Designing a nanobody against L-rhamnose mutarotase

The target is L-rhamnose mutarotase from Treponema maltophilum: MEKAFKMKLKPGCKAEYKKRHDAIWPELKKAISESGVYDYSIYLDEETLTLFAVQKVKPGSNPDKQKDMEIVRKWWDMMADIMDVNPDNSPVCTDLPCMFHMD

The starting nanobody, numbered sequentially along its chain, is: QVQLVESGGGLAQAGGSLRLSCAASGRTSDIPSMAWFRQPPGKEREFVAAGFLKNGLTYYADSVKGRFTISRDNAKNTVYLQMNSLKPEDTAVYYCAAGKIFALSTEEYYDYWGQGTQVTVSS

This is the structural model for those sequences.
């Protein structure tokens, strides 16, 4: 199942966002994959600073359980200085409905 | 071109305390994280603690949580490991490490290593 959502990058932080994700912690990558997420890409609209995430989720998986993982919370704390976050440092996310899919 | 020199190791009694220091020199301005690892006798090197220099975030191995504290003196480019409530199982050579990326407990992400300092905890 495909899932898409958007987040917001702070001004001037494009290069830093890319740098941090290019060096993603292996422990975080493992945690994301074990939650059932794969084919995960994040795109940036530079005009609005909107980050668009698209990912696939294995049937029966619950990626929302990531919020209970210490490694995920540490990643959020580390990323909080360059993006819009909630009080617990999770990214402010808006789910996006799928408007078209073609095999 | 970063050099790390550990100091402060030695002999302690169980329940005692030691403070390790790691002095960094060279091109330290682009080092976002520093960490402590240890190698117990006859075992593989294992993660102890990490600190991210930009935001002060810390992370600890479960075996040392609540007993050990990583900290930094920014003026001296020195990272510390305060080791309280020492146990014989804490006996190891302790290594300071530094990485060019935001590393955590993954040893392969640390580019620079000190020579190690021996810590021995007697029962």

All structures and binding outcomes here are computed predictions, not measurements.

1. The mutant A103→F, in the nanobody's CDR3, ranks lower than the start and is dropped. A methyl group gives way to an aromatic side chain, but neither sequence docks reliably, so contacts cannot explain the loss.

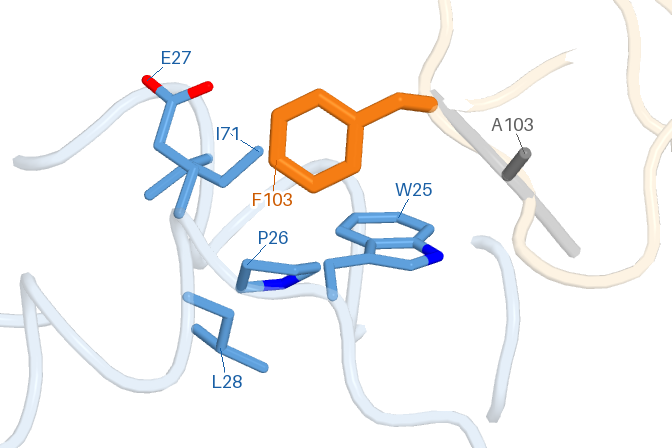
A103→F near target W25, P26 and E27, with the old side chain gray, the new one orange and target residues blue. Throughout, dashed lines are the polar contacts of just the one model drawn; the text goes by what most predictions agree on, which may be fewer bonds.

2. With F52→V/S105→D, computed binding is essentially unchanged, and the start remains the parent sequence. CDR2 loses a ring and CDR3 gains a negative charge, yet the nanobody's placement is still uncertain.

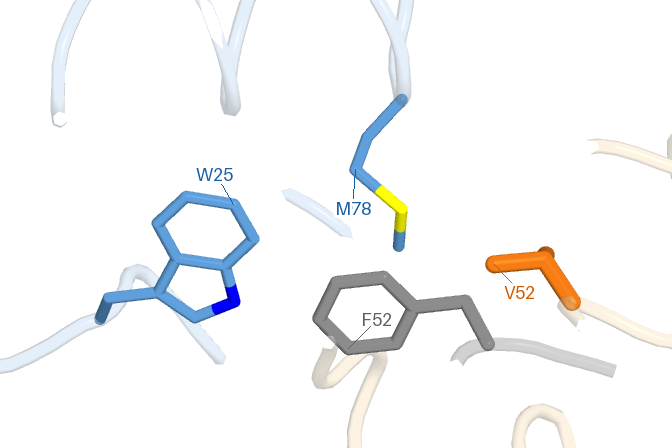
F52→V with target W25 and M78.

3. Computed binding goes up sharply with M34→T/L57→V, which becomes the parent sequence. A well-defined complex appears, with V57 in CDR2 resting against target K74 and D77, while T34 in CDR1 makes no consistent target contact. Compact valine may fit this helical surface better than leucine, though T34 could contribute indirectly.

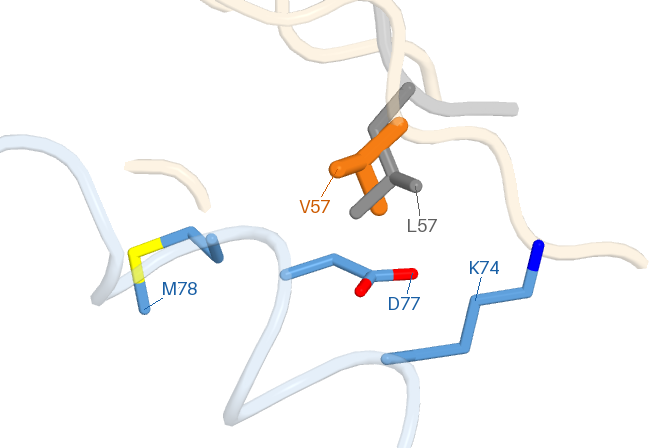
L57→V with target K74, D77 and M78.

4. N55→L/T106→P is predicted to destabilize the complex severely. In the parent sequence, N55 in CDR2 hydrogen-bonds to the backbone of target D77, and T106 in CDR3 grazes target P26. The mutant has no dependable placement. Leucine cannot make that bond and proline restricts the loop, so either could be responsible.

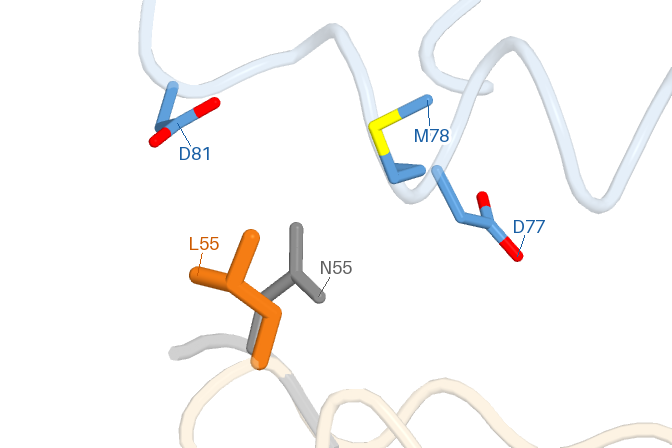
N55→L, overlaid on the parent's pose, with target D77, M78 and D81.

5. V57→N/K100→E ranks far lower, and its docking is uncertain. A polar amide replaces the valine lying against target K74 and D77, and the charge reverses at a CDR3 position that only brushes target K19. Lost nonpolar packing is a plausible cause, but the two effects cannot be separated.

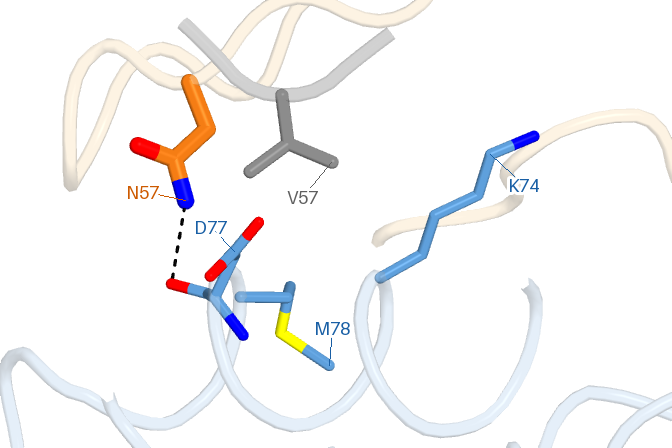
V57→N with target K74, D77 and M78.

6. The CDR3 pair L104→Y/S105→H is expected to reduce affinity greatly. Beforehand, L104 lies against target W25 and S105 hydrogen-bonds to target E27; afterward, no clear binding mode remains. The two rings may be too bulky for this part of the interface.

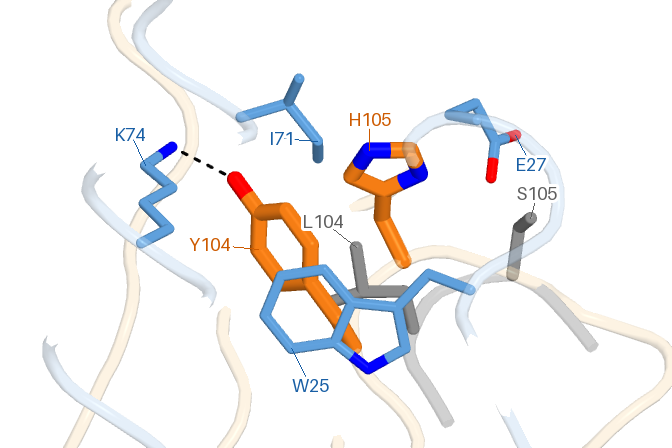
L104→Y/S105→H with target W25, E27, I71 and K74.

7. Computed binding goes down steeply with T58→N in CDR2, and the complex becomes ill-defined. T58 hydrogen-bonds to target K74 through its own backbone, which asparagine could also do. Perhaps the β-branched threonine holds the strand in the shape that bond requires.

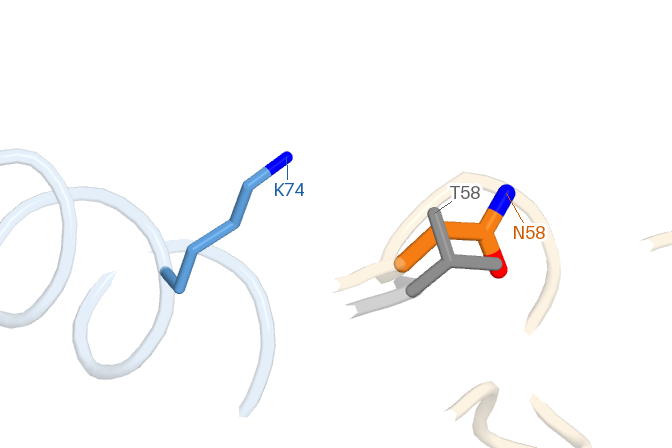
T58→N with target K74.

8. Y109→R in CDR3 is predicted to stabilize the complex greatly and is carried forward. Tyrosine hydrogen-bonds to the backbone of target D22, whereas arginine bonds to the backbone of target A23 and I24; both lie against A23. Arginine's flexible reach and donor-rich guanidinium group suit exposed carbonyls. This apparently outweighs losing the bond from N55 to target D77 and the packing of I101 against target K19.

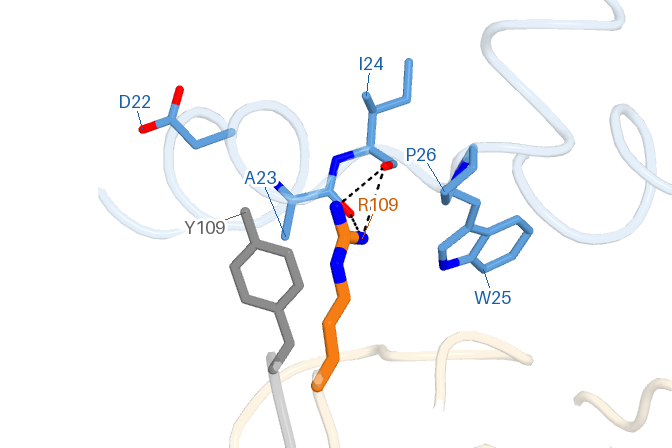
Y109→R with target D22, A23 and I24.

9. I101→L/L104→F, both in CDR3, ranks far below the parent sequence. L101 turns a light touch on target K19 and A23 into packing, and F104 keeps target W25 while reaching I71 and K74. Nanobody K54 also gains a salt bridge to target E16. However, F52 shifts from target W25 to R20, V57 leaves target D77, and T58 loses its bond to target K74. The new contacts seem to come at the cost of displacing CDR2.

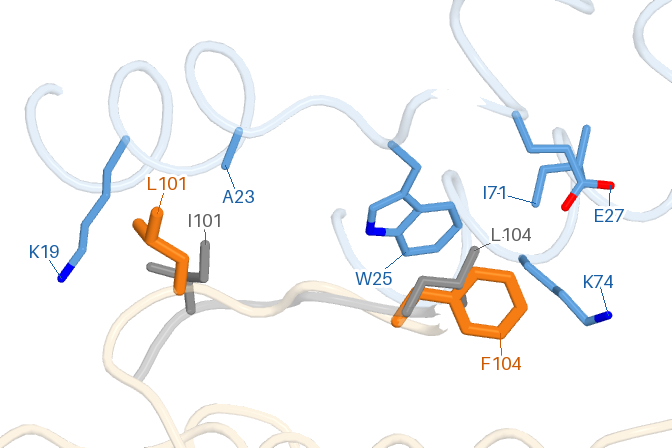
I101→L/L104→F with target K19, A23, W25, I71 and K74.

10. L53→F/F102→Y is expected to enhance affinity, and both replacements join the parent sequence. Position 53 in CDR2 has no lasting target contact before or after. In CDR3, Y102 keeps phenylalanine's packing against target R20 and M78 and its backbone hydrogen bond to target W25, while F52 loses contact with target M78. These contacts do not explain the gain.

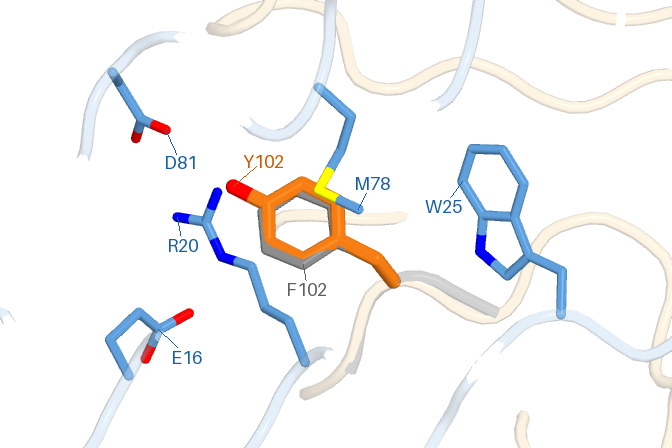
F102→Y with target R20, W25 and M78.

11. For V57→D/R109→V, computed binding drops a long way, leaving no reliable placement. V57 sits against target K74, D77 and M78, where aspartate would bring a negative charge near D77. Valine at 109 cannot reproduce arginine's hydrogen bonds to target A23 and I24. Both replacements may contribute.

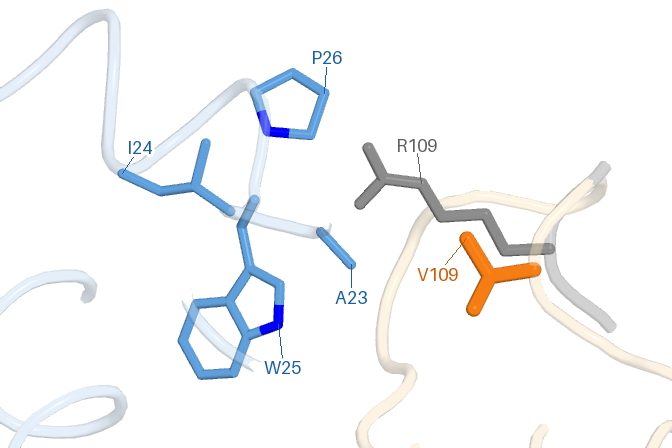
R109→V, overlaid on the parent's pose, with target A23 and I24.

12. Strong destabilization is predicted for F52→L/Y59→N. These CDR2 rings normally cover the target, F52 at W25 and Y59 at E70 and I71. Without them the docking is unresolved, which suggests that at least one broad aromatic surface matters.

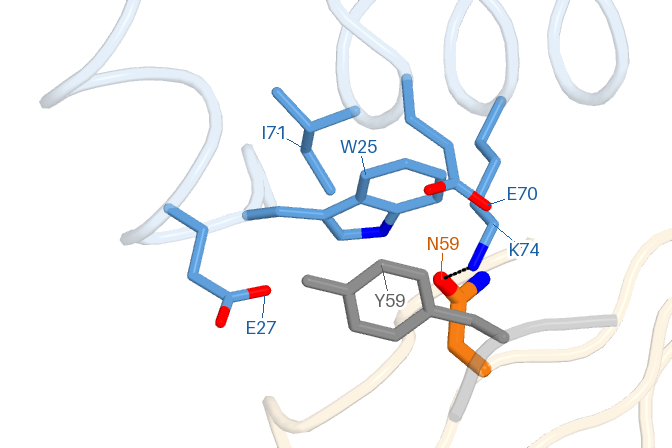
Y59→N with target E70, I71 and K74.

13. On its own, L104→N ranks far lower and yields no convincing complex. Asparagine is close to leucine in size, but its polar amide is a poor partner for the indole of target W25. Nonpolar character therefore seems important at position 104.

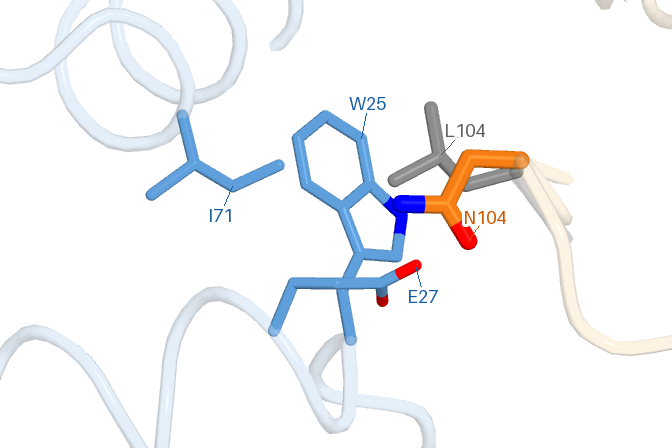
L104→N, overlaid on the parent's pose, with target W25, E27 and I71.

14. A large loss of affinity is expected from Y102→L/R109→Y. L102 keeps the backbone bond to target W25 and packs against W25 and M78, but leaves target R20. Y109 still touches target A23 without arginine's hydrogen bonds. Undoing the replacement from mutant 8 probably accounts for some of the loss.

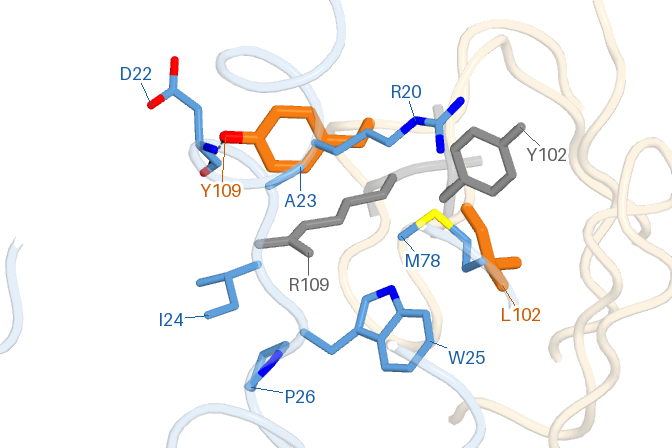
Y102→L/R109→Y with target R20, A23, I24, W25 and M78.

15. K100→S/Y102→L sends computed binding far down. S100 forms a hydrogen bond to target K19, which lysine only grazes, but L102 again leaves target R20. Elsewhere, nanobody K54 approaches the like-charged R20, F52 trades target W25 for M78, and R109 loses its bond to target A23. Together with mutant 14, this points toward a ring at 102, although neither isolates that replacement.

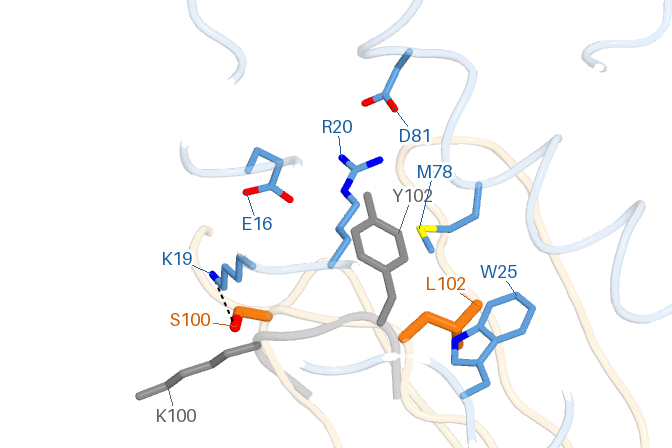
K100→S/Y102→L with target K19, R20, W25 and M78.

16. V57→P is predicted to destabilize the complex markedly. Valine's fit against target K74, D77 and M78 gives way to uncertain docking. Proline is also small and nonpolar, but it lacks a backbone NH and constrains the chain, possibly disturbing the neighboring bond from T58 to target K74.

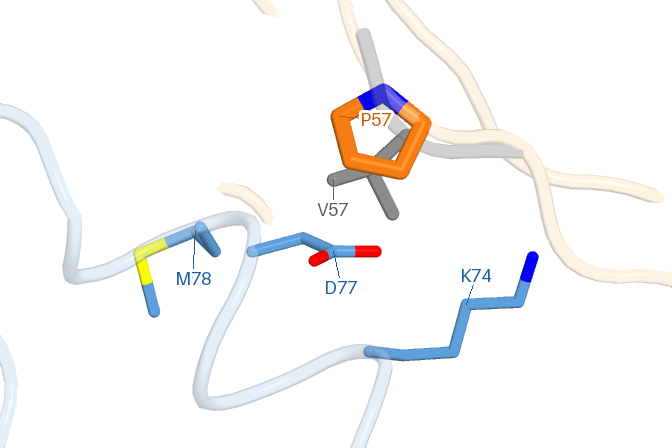
V57→P, overlaid on the parent's pose, with target K74, D77 and M78.

17. I101→L/Y102→G ranks much lower. L101 rests against target A23, but G102 only skims target A23 and W25, giving up the packing against R20 and M78 and the backbone bond to W25. New contacts from nanobody residues 104 to 106 do not compensate. Glycine probably leaves a gap and loosens CDR3.

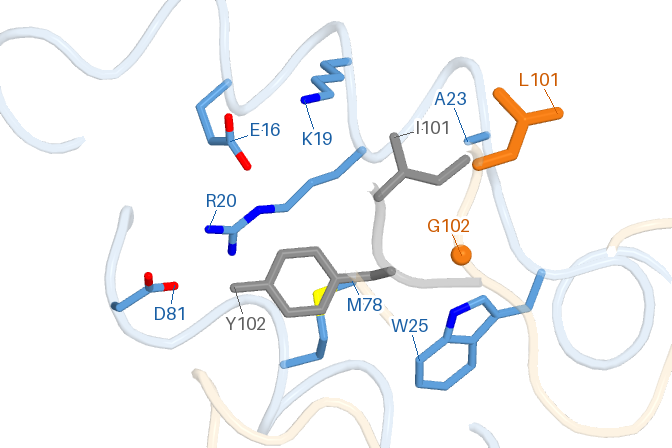
I101→L/Y102→G with target R20, A23, W25 and M78.

The best design overall is mutant 10, which carries M34→T/L53→F/L57→V/F102→Y/Y109→R and ranks far higher than the start, with a confidently predicted interface: QVQLVESGGGLAQAGGSLRLSCAASGRTSDIPSTAWFRQPPGKEREFVAAGFFKNGVTYYADSVKGRFTISRDNAKNTVYLQMNSLKPEDTAVYYCAAGKIYALSTEERYDYWGQGTQVTVSS

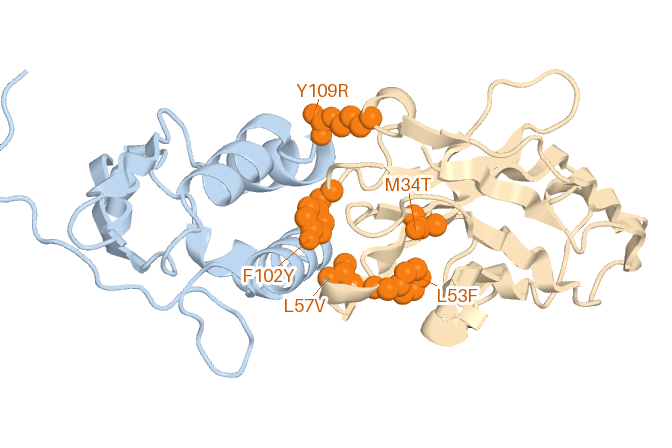
The final complex, with the target pale blue, the nanobody pale orange and side chains that differ from the start as orange spheres.

The predictions favor a binder that grips two stretches of the target, R20 to E27 and E70 to M78. Around target W25 they favor nonpolar packing from nanobody F52 and L104, with an aromatic residue at 102 spanning target R20 and M78. Hydrogen bonds complete this side, from arginine at 109 to the backbone of target A23 and I24, and from a small serine at 105 to target E27.

Along the second stretch, the favored nanobody residues are a compact valine at 57, threonine at 58 with its backbone bonded to target K74, and an aromatic Y59 against target E70 and I71. N55 adds a hydrogen bond to the backbone of target M78, and framework K65 forms a salt bridge with target E70.

Single replacements argue against proline at 57 and asparagine at 58 or 104. Paired replacements warn, less conclusively, against polar or acidic residues at 57, rings at 104 and 105, and removing the rings at 52, 59 or 102. Added contacts tend not to raise computed binding when they come at the expense of this arrangement.